The binder, a nanobody, covers a surface of a putative pre-16S rRNA nuclease from a Gammaproteobacteria bacterium where an acidic helix lies beside several strands and loops. All structures, and every gain, loss or tie in binding, are computed rather than measured.

Target sequence: MVVIAIDYGEKKIGLAVGNTETMTSSPISIVKKAKTGFNWDELKEKIMEWEPNRIIIGKPLNMDGTRSDFMEKVERFAKKLRSIIDVEIEFFDERLTSFEARQLDEDSEMIDDVAAKIILDSWLNNEHS

Starting nanobody: QVQLVESGGGLVQAGGSLRLSCAASGISLSDNSGAWYRQDPGKQRALVARIWRDGSLSYDDSVKGRFTISRDNAKNTVHLQMNSLKPEDTAVYYCNAPDITLPERYWGQGTQVTVSS

Numbering is sequential along each chain, without an antibody scheme. The nanobody's framework and CDR2 face target E45, M48, E49 and E51, while CDR3 runs from target W50 across V17 to S26. The starting sequence is the first working design.

With P98L/T101P in CDR3, the nanobody is predicted to bind about as tightly as the working design. Leucine keeps the contact with target W50 and reaches E49. Proline, which has no amide hydrogen, gives up a backbone hydrogen bond to target T22 and accepts one from N19, while binder I100 loses its own bond to N19. These exchanges may cancel, and the pair is not kept.

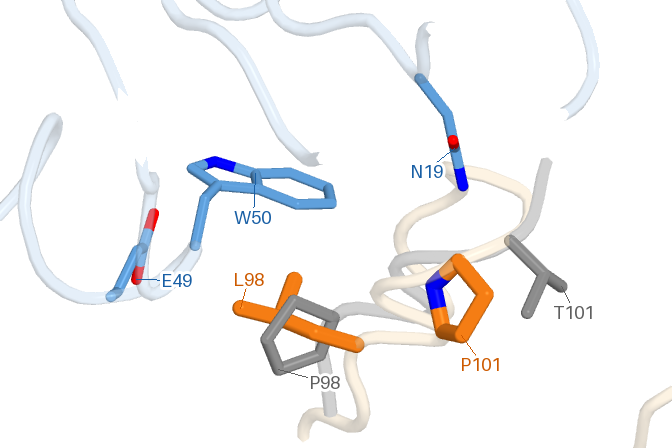
P98L/T101P near target N19, E49 and W50, with old side chains gray, new ones orange and target residues blue. Each close-up shows one of several predicted models, with close polar atoms joined by dashes; the discussion ignores those that don't recur across predictions.

As long as S33H is included, the binder is expected to underperform the working design. This CDR1 serine hydrogen-bonds to the backbone of target E49, whereas the histidine variant cannot be placed reliably on the target. The ring may be too bulky here, so serine stays.

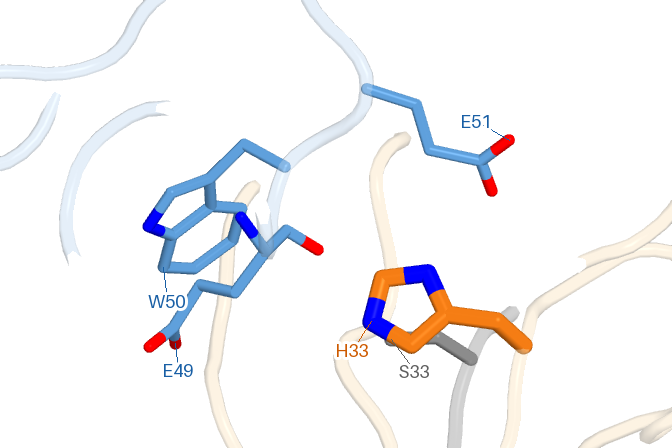
S33H beside target E49, W50 and E51.

Given D99I/E104Q, predicted binding rises. Both CDR3 positions only graze target W50 before and after, and the one addition is a contact between binder P98 and target E49. Removing two negative charges plausibly eases repulsion from this acidic surface, although neither mutation is tested alone. Both enter the working design.

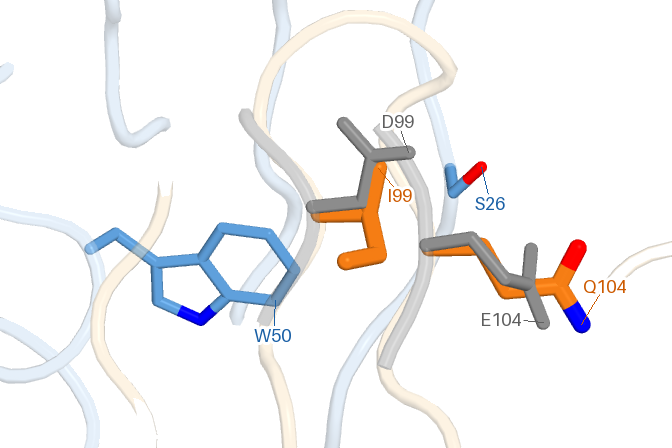
D99I/E104Q with target S26 and W50.

The T101V/P103N change decreases predicted affinity. Binder P103 lies against target V17, G18, T24, S25 and W50; asparagine hydrogen-bonds to T24 but retains only V17 from that packing. Valine at 101 drops the backbone bond to target T22, and binder I100 and L102 lose theirs to target N19 and T24. The new polar bonds apparently do not repay these losses, and the pair is discarded.

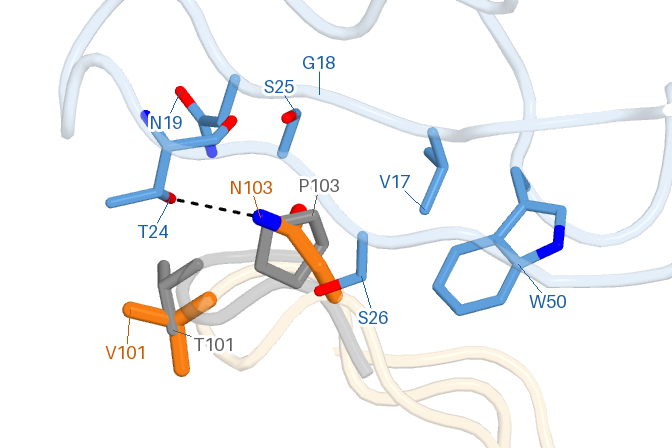
T101V/P103N with target V17, G18, N19, T24 to S26 and W50.

S33E/P103L is evaluated next, and gives a far looser binder in the prediction, with no dependable placement. Glutamate brings negative charge to where serine skims target E49 and E51, while leucine puts a longer side chain into the site proline occupies by target V17 and W50. Either could be responsible, and neither is retained.

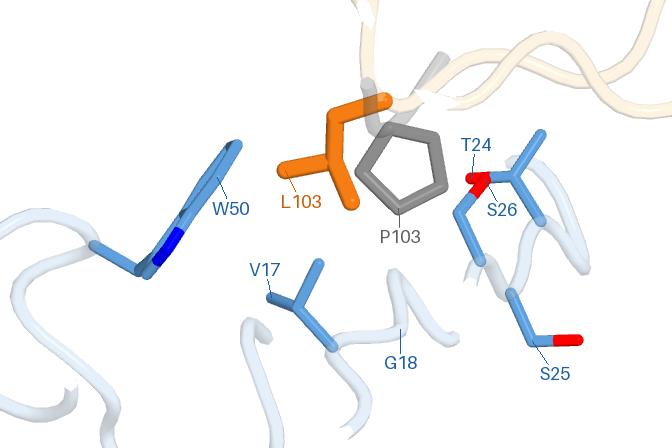
P103L with target V17, G18, T24 to S26 and W50.

For modelled binding, W52Y/R53Y in CDR2 is strongly detrimental. Binder W52 rests against target M48, E49 and E51, and R53 holds E51 through a salt bridge and backbone hydrogen bonds. The variant's position on the target is uncertain. The smaller ring at 52, the lost charge at 53 or both could be the cause, so the original residues remain.

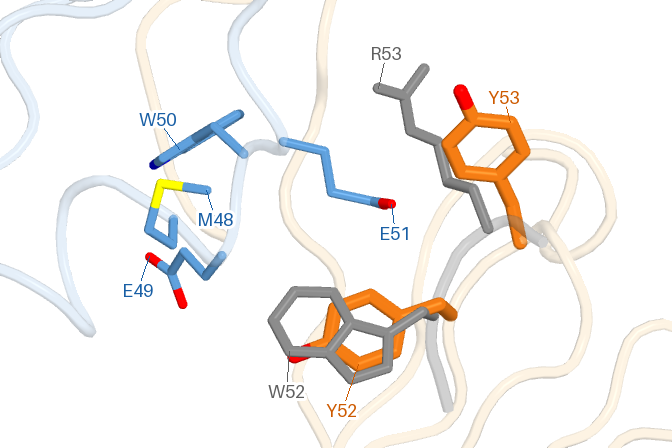
W52Y/R53Y, overlaid on the earlier design's pose, with target M48 to E51.

With L102K/R105N, the nanobody is predicted to bind more tightly. Lysine preserves leucine's backbone hydrogen bond to target T24. At 105, asparagine replaces a salt bridge to target E49 with a hydrogen bond and still lies against W50, while binder P98 loses touch with E49. These contacts do not readily explain the gain. Both mutations are carried forward.

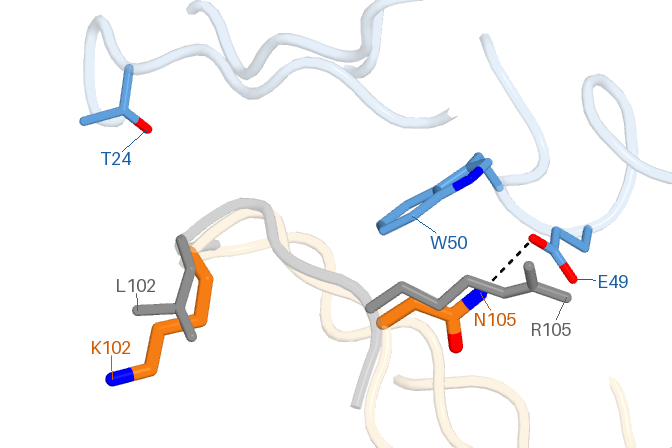
L102K/R105N with target T24, E49 and W50.

When K102T is included, the binder is expected to outbind the working design. The backbone bond to target T24 disappears, and threonine only brushes T24 and S26, so the contacts again offer no explanation. A short, β-branched residue may suit the shape of the loop. T102 joins the working design.

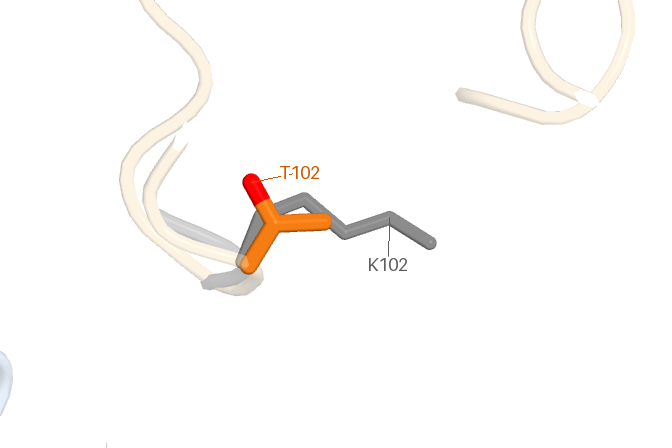
K102T, with no target residue close enough to be drawn.

Given N105R, computed binding drops sharply. Arginine restores the salt bridge to target E49 in place of asparagine's hydrogen bond and keeps contact with W50, so the contacts alone would not suggest a loss. The long, flexible side chain may fit less well here. N105 stays, and the reversion suggests that R105N contributed to the earlier gain.

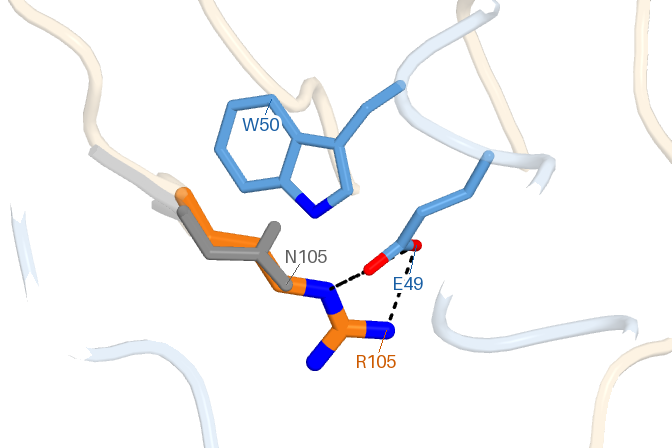
N105R against target E49 and W50.

The T101N change greatly decreases predicted affinity. Binder T101 now makes only light contact with target N19, T22 and T24, yet the asparagine variant has no trustworthy placement. Position 101 may matter more for the conformation of CDR3 than for direct contact. Threonine is kept.

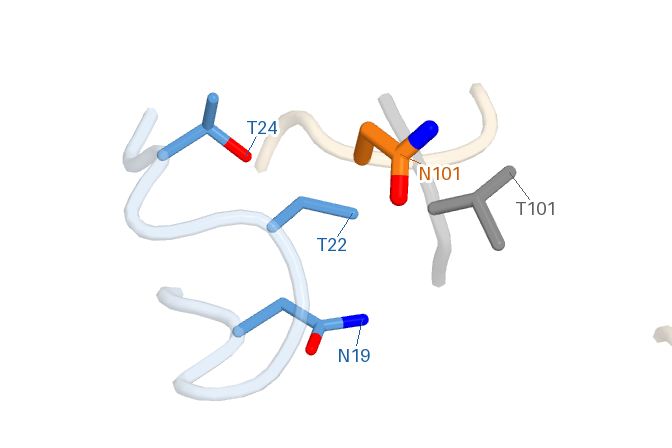
T101N, overlaid on the earlier design's pose, with target N19, T22 and T24.

Next comes T101N/T102R, modelled as a much looser binder than the working design. Both threonines sit lightly on the target, around T24, and the variant again cannot be positioned with confidence. Because T101N does this alone, the result says little about arginine at 102. The pair is dropped.

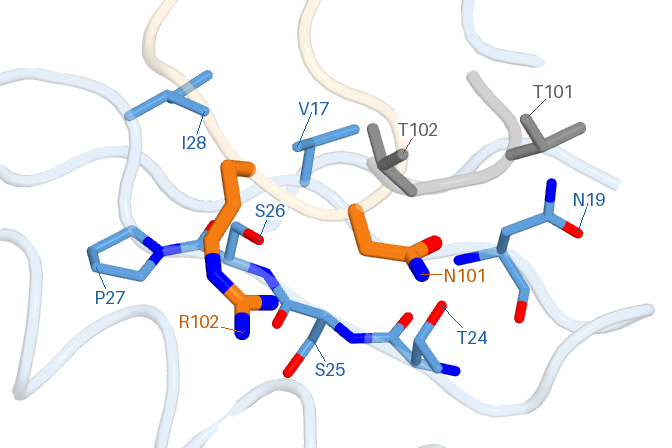
T101N/T102R, overlaid on the earlier design's pose, with target V17, N19 and T24 to I28.

As far as predicted binding goes, R50D/N105S is highly detrimental, and no reliable complex emerges. Binder R50 in CDR2 forms a salt bridge with target E49, which aspartate would be expected to repel. Serine may also be too short to reach target E49 and W50 as N105 does. The two effects cannot be separated, and neither mutation is adopted.

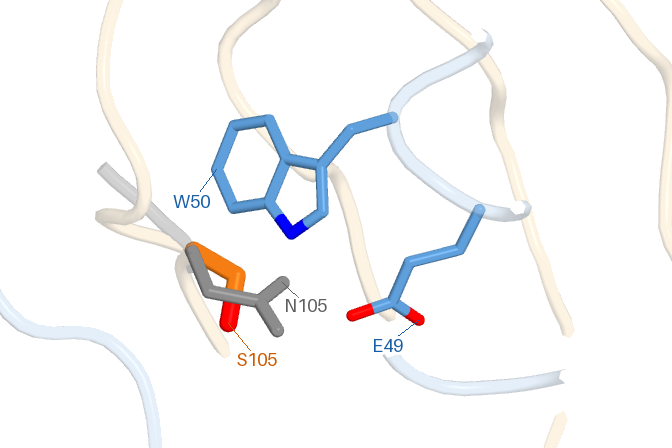
N105S, overlaid on the earlier design's pose, with target E49 and W50.

With P98L/T101N, the nanobody is predicted to bind far more loosely. Leucine meets target E49 and W50, as proline does in the working design, and N101 makes a backbone hydrogen bond to target T22. However, the binder shifts, losing the packing of R50 and the hydrogen bond of N105 with target E49. T101N is the likelier cause, given its effect alone, and the working design is unchanged.

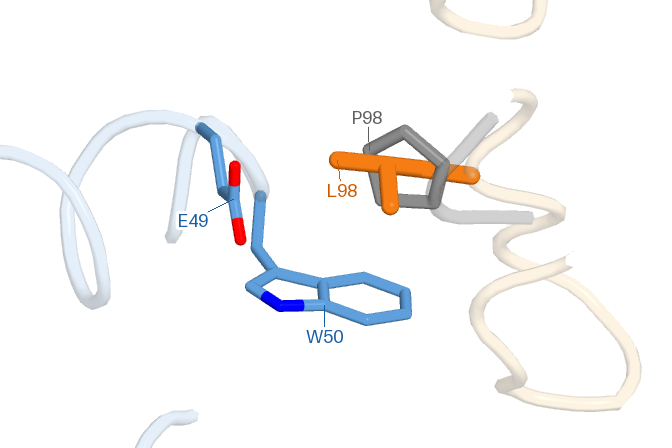
P98L beside target E49 and W50.

As long as P103V is present, the binder is expected to fall short of the working design. Valine keeps proline's contacts with target V17 and T24 to S26 and adds G18 and N19, while binder Q104 gains a hydrogen bond to target S26. Since broader contact does not help, proline's value may lie in restraining the backbone, which would fit the earlier asparagine and leucine variants too. Proline stays.

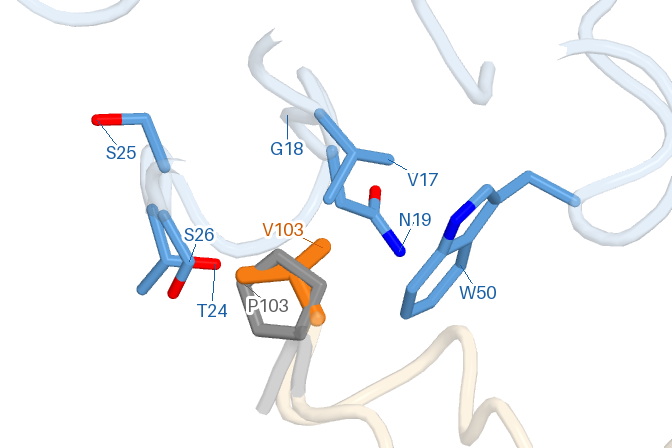
P103V with target V17, G18, N19, T24 to S26 and W50.

Given W52S, predicted binding falls steeply. Serine hydrogen-bonds to target E51 but gives up the indole's broad contact with M48, E49 and E51. A small polar group seems a poor substitute for that surface, and tryptophan is retained.

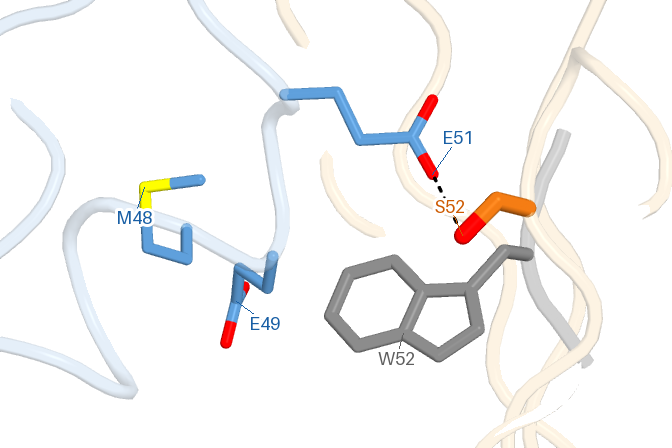
W52S with target M48, E49 and E51.

The best design overall carries D99I/L102T/E104Q/R105N. It is predicted to bind far better than the starting nanobody, with moderate confidence in the modelled interface.

Final nanobody: QVQLVESGGGLVQAGGSLRLSCAASGISLSDNSGAWYRQDPGKQRALVARIWRDGSLSYDDSVKGRFTISRDNAKNTVHLQMNSLKPEDTAVYYCNAPIITTPQNYWGQGTQVTVSS

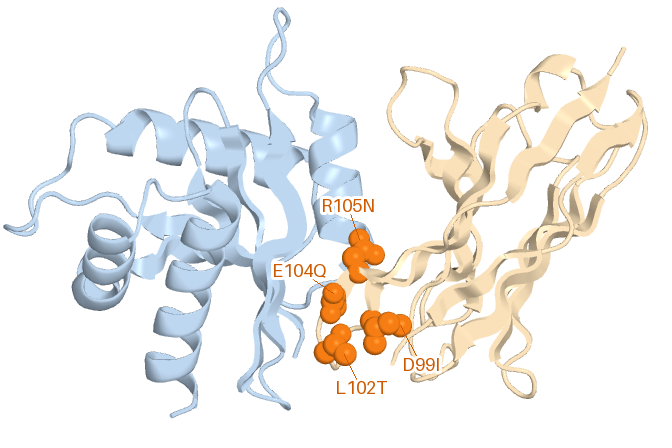
The final complex, with the target pale blue, the binder pale orange and side chains that differ from the start as orange spheres.

The predictions favor a binder that meets the target's glutamates with Y37 hydrogen-bonding to E45 and E49, R50 pairing with E49, and R53 pairing with E51. They favor a large aromatic, W52, across target M48, E49 and E51, and a small serine at binder position 33. In CDR3, P98 lies against target E49 and W50, I100 meets V2 and the N19 region, and P103 sits on the strands at V17 and T24 to S26. Threonine is favored over lysine at 102, neutral asparagine over arginine at 105, and uncharged residues, tested together, at 99 and 104. The predictions argue against asparagine at 101, replacing P103 or shrinking W52 and, less directly, against acidic side chains near the target's glutamates. An extra contact or salt bridge does not by itself improve modelled binding.